A nanobody against a metal ABC transporter ATPase

The target, an ATPase from Caballeronia or possibly one domain of it, has this sequence: MGLGMQIACLGFASPGEVERDAGAELVLLSRTAGDILDCHLTVESYDDESGRRLHRARLDMVTCDLELLPGPGMTDAESRVAIHRAFEHAEHVLRERGSGR

The starting binder, a nanobody of 126 residues, has this one: QVQLVESGGGLVQAGGSLRLSCAASGRTSSIYAVGWFRQAPGKEREIVGAIIWLTGKAYYADSVRGRVTISRDYAQNTVYLQMNSLKPEDTAVYYCAARVIDWYSTSSAKKDYDYWGQGTQVTVSS

In silico complex, binder last:
């Protein structure tokens, strides 16, 4: 594993499940990550006002020159889907950075 | 929306240690990261290091690696910069800055920190 990742689980988020799902996504992201030093995944699981369990995930990246690239929060009823969408956005950001150089 | 106040600067002899504090107030729940910067006379402002608020992971510029530690105190909304083995070339005004984001922010291209403190002077004498 080349690209580092830090994980923060908030609320009812299950650390083991988050780590497994994020690990798979990190492998894919690392194939497109150029100047990224580390990633910070935050996953929060919570009950909404109606009692539904929801999950939101955000992936923030740190570049080798210590630039901070924040990601938007992605919400879904399934933790794995929220995590996937956060990584998908990060891949998009990395492609735009490469093309904009 | 976020106010930052640095403290702890002063005069110290070479080889000494100093701890700077950055007290945050206002909408502190929006803070994603806090960075420490410094600017010596006649030089450009440079990053010293940064800490990611929720994960606690800190990062350091090569120029200070091994001599500084960044930490945070959740209860006091305060970030610290511990500097050891100080050298005259560490003389500068030190700033803390906060990068904020909420769950609904869509701006991932932004490079600058959002809020800055006023700075605190550190002077290292030989």
């Amino acid at each position: 594993m080349g690209l580092g990742m830090q994980i923060a689980c908030l609320g009812f988020a299950s650390p083991g499940e988050v780590e497994r799902d994020a690990g798979a996504e990190l492998v894919l992201l690392s194939r497109t990550a150029g100047d990224i030093l580390d990633c910070h995944l935050t996953v929060e699981s919570y009950d909404d006002e109606s009692g539904r369990r929801l999950h939101r995930a955000r992936l923030d990246m740190v570049t080798c020159d210590l630039e901070l690239l924040p990601g938007p929060g992605m919400t879904d009823a399934e933790s794995r889907v929220a995590i996937h969408r956060a990584f998908e956005h990060a891949e998009h950001v990395l492609r735009e950075r490469g093309s904009g150089r | 929306q976020v106010q930052l106040v640095e403290s702890g600067g002063g005069l110290v002899q070479a080889g000494g240690s100093l701890r700077l504090s950055c007290a945050a107030s206002g909408r502190t729940s929006s803070i994603y990261a806090v960075g420490w910067f410094r600017q010596a006379p006649g030089k450009e402002r440079e990053i010293v290091g940064a800490i990611i608020w929720l994960t606690g992971k800190a990062y350091y510029a090569d120029s200070v690696r091994g001599r500084v530690t960044i930490s945070r105190d959740y209860a006091q909304n305060t970030v610290y910069l511990q500097m050891n083995s100080l050298k005259p070339e560490d003389t500068a005004v030190y700033y803390c800055a906060a990068r904020v984001i909420d769950w609904y922010s869509t701006s991932s291209a932004k490079k600058d920190y959002d809020y800055w403190g006023q700075g605190t002077q550190v002077t290292v004498s030989s």

The site spans several target strands and nearby loops. It offers hydrophobic side chains (Leu37, Val62, Leu66, Leu68, Pro70) alongside polar and charged ones (Asp38, His40, Arg56, Arg58, Asp60). Both chains are numbered sequentially, without an antibody numbering scheme. All structures and outcomes here are predicted by computation, and none has been measured.

The starting design is the initial running best, and the first candidate adds I52V and K110R. Binder Ile52, in CDR2, rests on target His40, while Lys110, in CDR3, only grazes target Leu68 and Pro70. The predicted effect is neutral, so neither is kept. Valine still meets His40, Arg110 finds no stable partner, and binder Lys111 loses its salt bridge to target Glu67, which suggests that this bridge is dispensable.

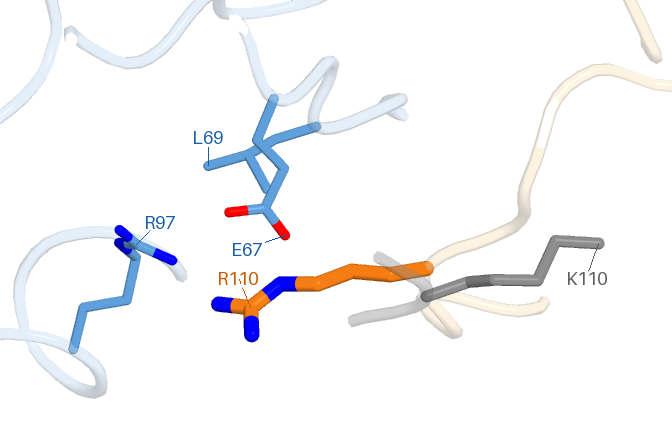
K110R near target Glu67, Leu69 and Arg97, with the old side chain gray, the new one orange and target residues blue. Dashes in these pictures mark polar contacts in a single prediction; the discussion ignores those that don't recur across predictions.

Y32F and Y59P come next. Binder Tyr32, in CDR1, lies against target Asp60. Tyr59, in CDR2, touches target Leu37, Val62 and Leu66 and hydrogen-bonds to Asp38 and His40. The predicted effect is negative, and the complex cannot be modelled with confidence. Proline lacks tyrosine's reach and hydroxyl and may distort the backbone, although Y32F could share the blame.

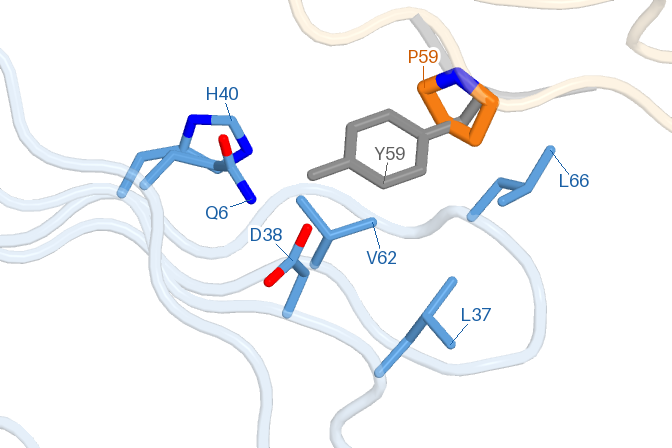
Y59P, superposed on the running best, with target Leu37, Asp38, His40, Val62 and Leu66.

I52K puts a charge where binder Ile52 meets target His40. Here the predicted effect is strongly negative, with no reliable binding mode. A long, charged side chain is probably hard to accommodate in this close hydrophobic contact.

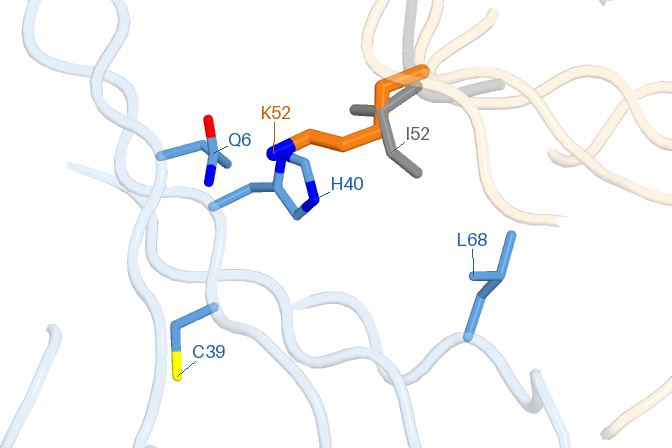
I52K, superposed on the running best, with target Gln6, Cys39, His40 and Leu68.

I52V, now alone, shortens the same side chain beside target His40. Its predicted effect is neutral, and isoleucine stays. Valine preserves the contact, so the extra carbon seems to contribute little.

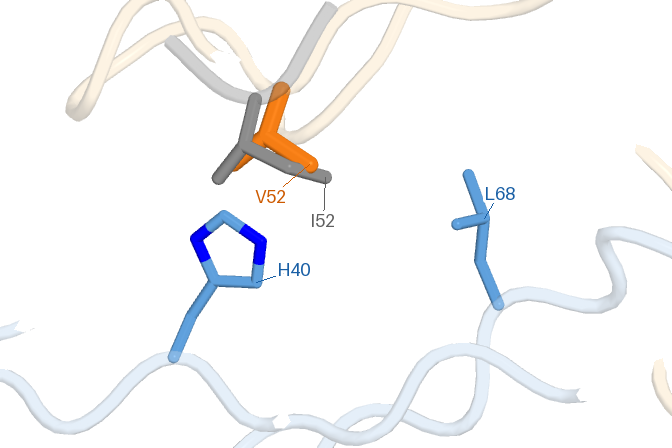
I52V beside target His40 and Leu68.

S108L enlarges a binder CDR3 serine that just brushes target Pro70. The prediction is essentially unchanged. Leucine makes no consistent contact, so its added hydrophobic surface apparently goes unused.

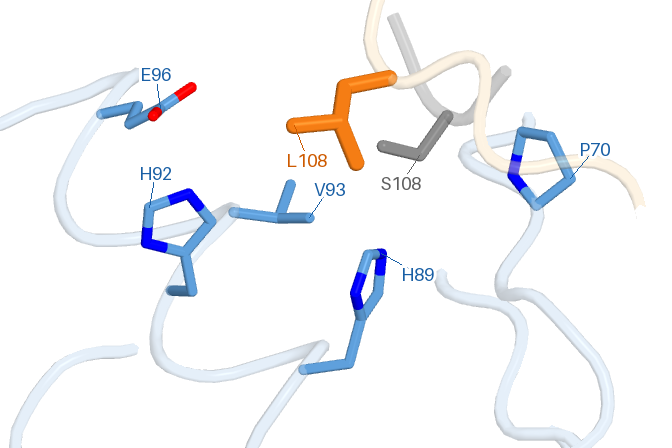
S108L with target Pro70, His89, His92 and Val93.

A33Y replaces a binder CDR1 alanine that scarcely reaches target Leu68. The predicted effect is positive, and this candidate becomes the running best. Tyr33 lies against Leu68 and hydrogen-bonds to the backbone of target Leu66. The ring probably fills space that alanine left empty, enough to outweigh binder Thr55 losing its hold on target Gln6 and His40.

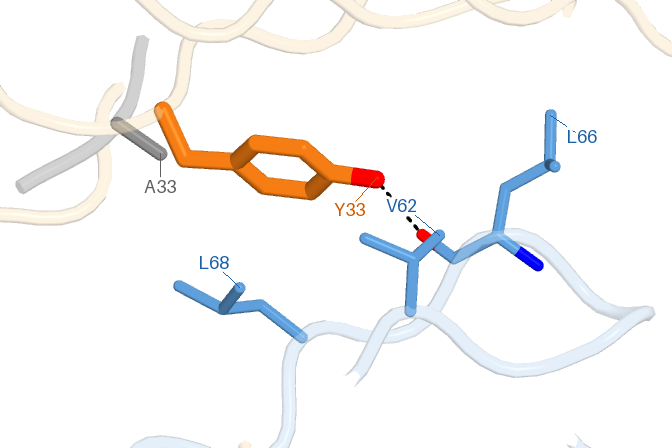
A33Y with target Val62, Leu66 and Leu68.

W103T and S105L both alter CDR3. Binder Trp103 covers target Thr42, Arg56 and Arg58, whereas Ser105 is in marginal contact with target Pro72. Together they have a large negative predicted effect. The binder shifts and, although its Lys111 gains a salt bridge to target Glu67, neither new residue engages steadily. Losing the broad indole, well suited to lying along arginine side chains, is a plausible cause, but the pair does not isolate it.

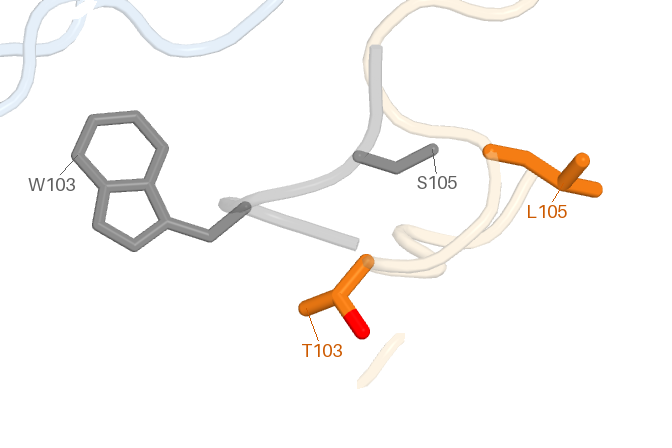
W103T and S105L on superposed binders, with no target residue drawn.

Another candidate combines Y59L with S105L. Binder Tyr59 spans target Leu37, Val62 and Leu66 and hydrogen-bonds to Asp38 and His40, while Ser105 skims target Pro72. The predicted effect is again strongly negative, and no dependable complex emerges. Leucine, like proline, cannot supply the tyrosine's hydrogen bonds, though S105L may also contribute.

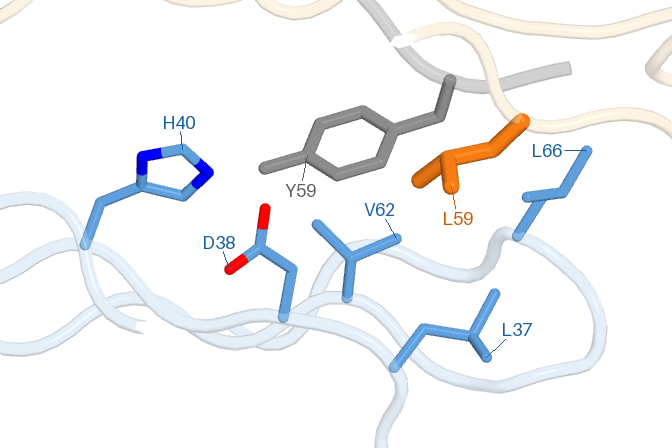
Y59L with target Leu37, Asp38, His40, Val62 and Leu66.

Y33V exchanges the binder tyrosine that touches target Leu68 and bonds to the Leu66 backbone. The mutation has a large negative predicted effect and leaves the binder's placement uncertain. Valine is hydrophobic, but presumably too short to replace the ring, and it has no hydroxyl.

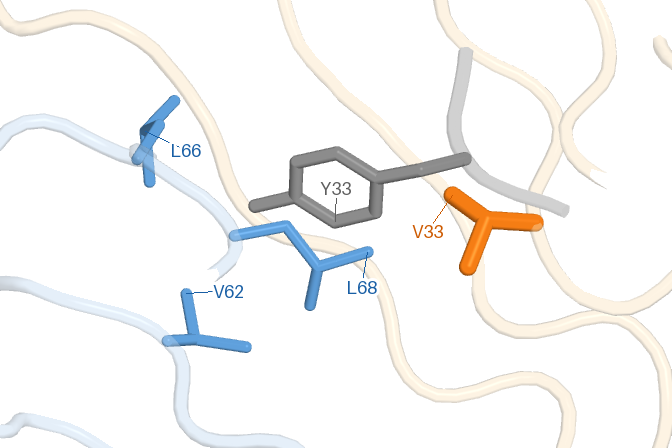
Y33V with target Val62, Leu66 and Leu68.

Y32F is next paired with R99E. In the running best, binder Tyr32 hydrogen-bonds to target Asp60 and touches Leu68, and Arg99 of CDR3 lightly contacts target Leu68 and Pro70. The predicted effect is negative. Phe32 rests on His40 and Asp60 without the hydrogen bond, Glu99 leans on Leu68, and binder Tyr33 gains Val62 but loses its bond to Leu66. Either the missing hydroxyl or a new negative charge in the region of Asp60 could be responsible.

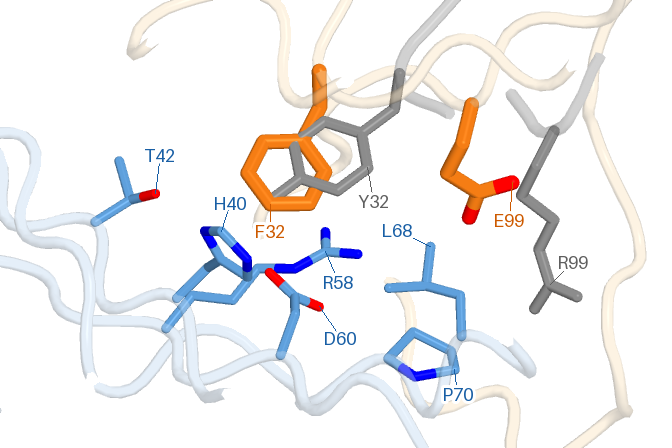
Y32F and R99E with target His40, Arg58, Asp60, Leu68 and Pro70.

I52V returns together with I101L. Binder Ile52 contacts target His40, and Ile101, in CDR3, contacts target Arg58. The pair has a positive predicted effect, and both mutations enter the running best. Val52 keeps His40, while Leu101 reaches target Pro70 as well as Arg58. Binder Leu54 also regains target Ala8, and Thr55 regains Gln6 and its bond to His40. Leucine's different branching may fit better, and I52V was neutral earlier, but I101L is not tested alone.

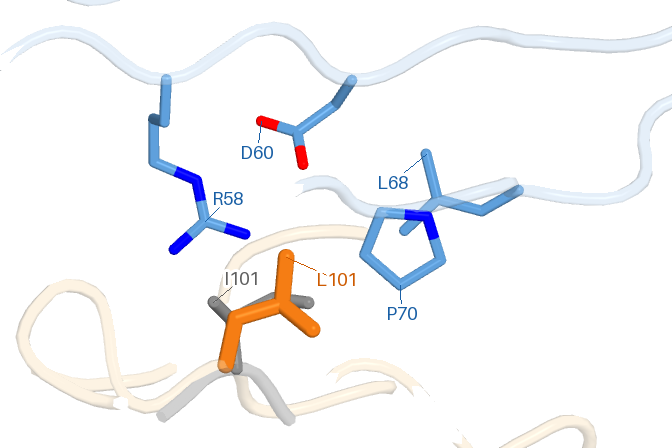
I101L with target Arg58, Asp60, Leu68 and Pro70.

D102R and S105L change two lightly engaged binder residues, Asp102 near target Arg58 and Ser105 near target Arg56, Pro72 and Gly73. Their predicted effect is strongly negative. Arg102 makes a backbone hydrogen bond to Arg58 and Leu105 meets Pro70, but binder Tyr33 and Thr55 lose their bonds to target Leu66 and His40. Positive charge may be unwelcome beside the target's arginines, or leucine may displace the loop.

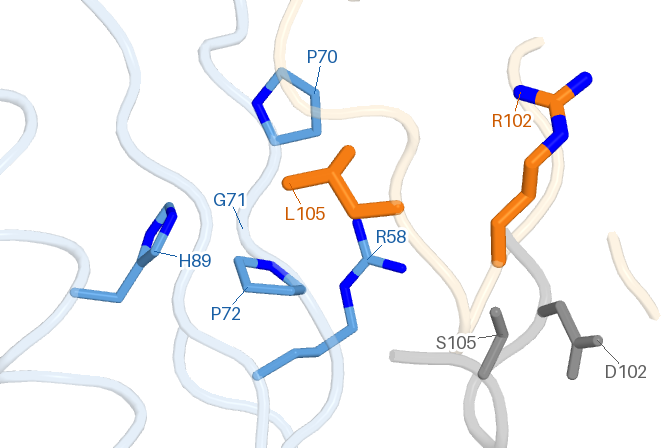
D102R and S105L on superposed binders, with target Arg58, Pro70, Gly71 and Pro72.

S108L is tried again, now that binder Ser108 sits against target Pro70. The predicted effect is neutral, and serine stays. Leucine keeps that contact without adding any, while binder Lys57 loses its salt bridge to target Asp38. Extra bulk here seems to offer no net benefit.

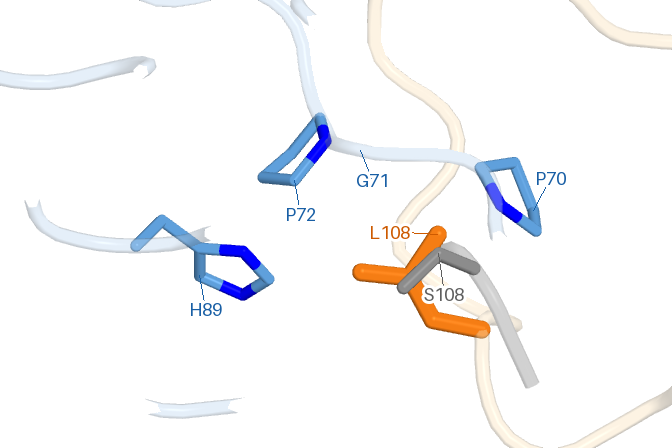
S108L with target Pro70, Gly71, Pro72 and His89.

Y33F removes just the hydroxyl from binder Tyr33, which now lies on target Val62 and Leu68 and bonds to the Leu66 backbone. For this candidate the predicted effect is negative. Phenylalanine retains both hydrophobic contacts, which points to the hydrogen bond as valuable in itself, although binder Tyr104 and Ser108 also lose contacts.

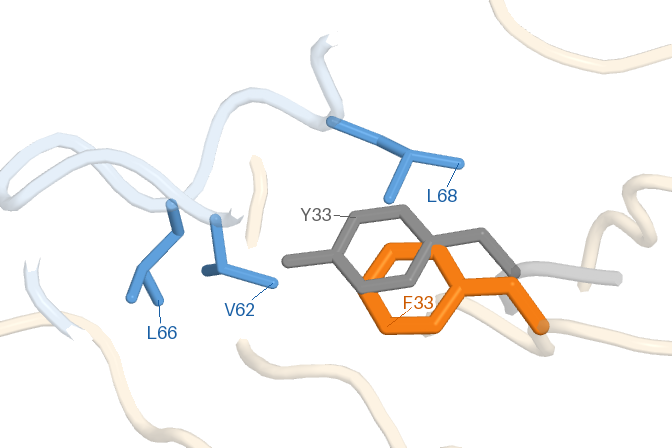
Y33F with target Val62, Leu66 and Leu68.

Y33A restores the binder's original alanine in place of the tyrosine that engages target Val62, Leu66 and Leu68. The predicted effect is negative and large. Alanine hardly reaches Leu68, and the same CDR3 contacts disappear. The steeper decline than with phenylalanine suggests that the ring matters as well as the hydroxyl.

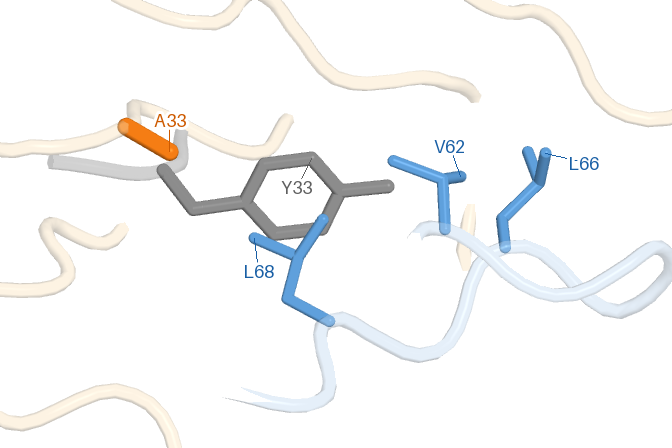
Y33A with target Val62, Leu66 and Leu68.

Y33D offers the same three target residues a carboxylate instead of the binder's tyrosine. A negative effect is predicted. Aspartate only grazes Leu68, and a short, charged group probably suits this hydrophobic patch poorly. The contacts do not clearly explain why it costs less than alanine or valine.

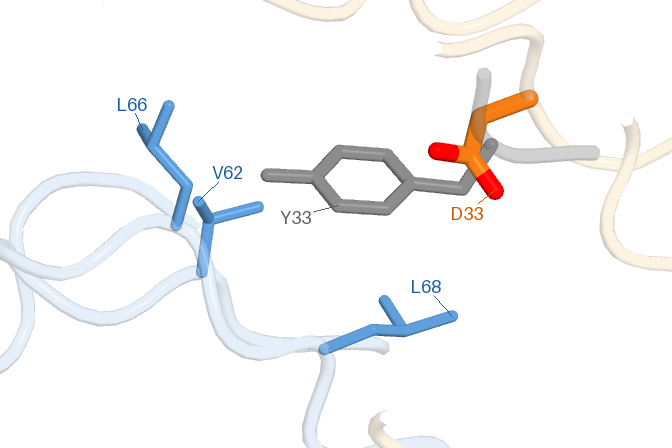
Y33D with target Val62, Leu66 and Leu68.

Y104D replaces a binder CDR3 tyrosine that rests on target Arg56 and makes a backbone hydrogen bond to it. The predicted effect is positive, giving a new running best. Asp104 has no persistent contact with the target, so direct contacts do not explain the gain. Longer-range attraction to the target's arginines is one possibility.

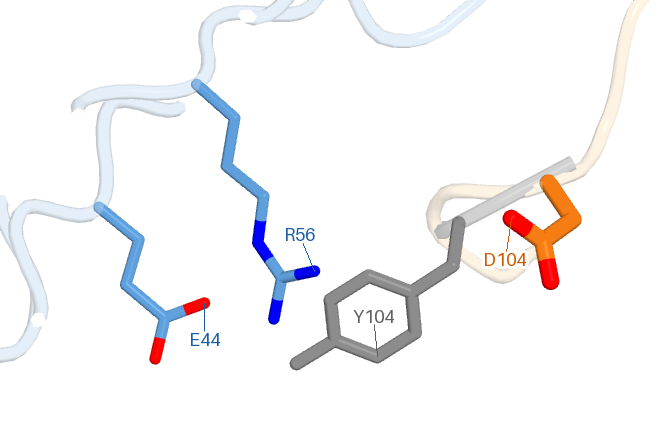
Y104D with target Glu44 and Arg56.

This candidate is the best overall. It carries A33Y, I52V, I101L and Y104D, has a confidently modelled interface, and is predicted to be far better than the start. Its sequence is: QVQLVESGGGLVQAGGSLRLSCAASGRTSSIYYVGWFRQAPGKEREIVGAIVWLTGKAYYADSVRGRVTISRDYAQNTVYLQMNSLKPEDTAVYYCAARVLDWDSTSSAKKDYDYWGQGTQVTVSS

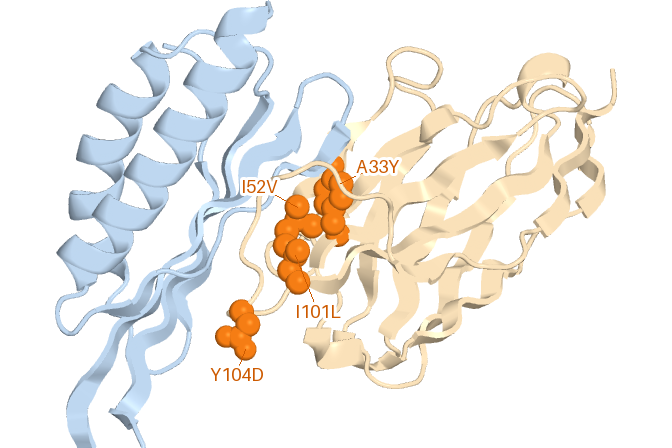
The final complex, with the target pale blue, the binder pale orange and the side chains that differ from the start as orange spheres.

Against this target, the predictions favor aromatic residues that combine packing with hydrogen bonding. The clearest case is binder Tyr33, whose ring covers target Val62 and Leu68 and whose hydroxyl appears to secure the Leu66 backbone. Evidence from paired mutations also supports keeping binder Tyr59 at target Asp38 and His40, Tyr32 at Asp60, and Trp103 across Thr42, Arg56 and Arg58. Around these, the favored binder has isoleucine or valine at position 52 against target His40, probably leucine at 101 between Arg58 and Pro70, and aspartate rather than tyrosine at 104.

The predictions argue against lysine at binder position 52 and against every replacement tried for Tyr33, and they show no gain from leucine at 108. Arginine at 102, glutamate at 99 and leucine at 105 also call for caution, although each appears only alongside another mutation.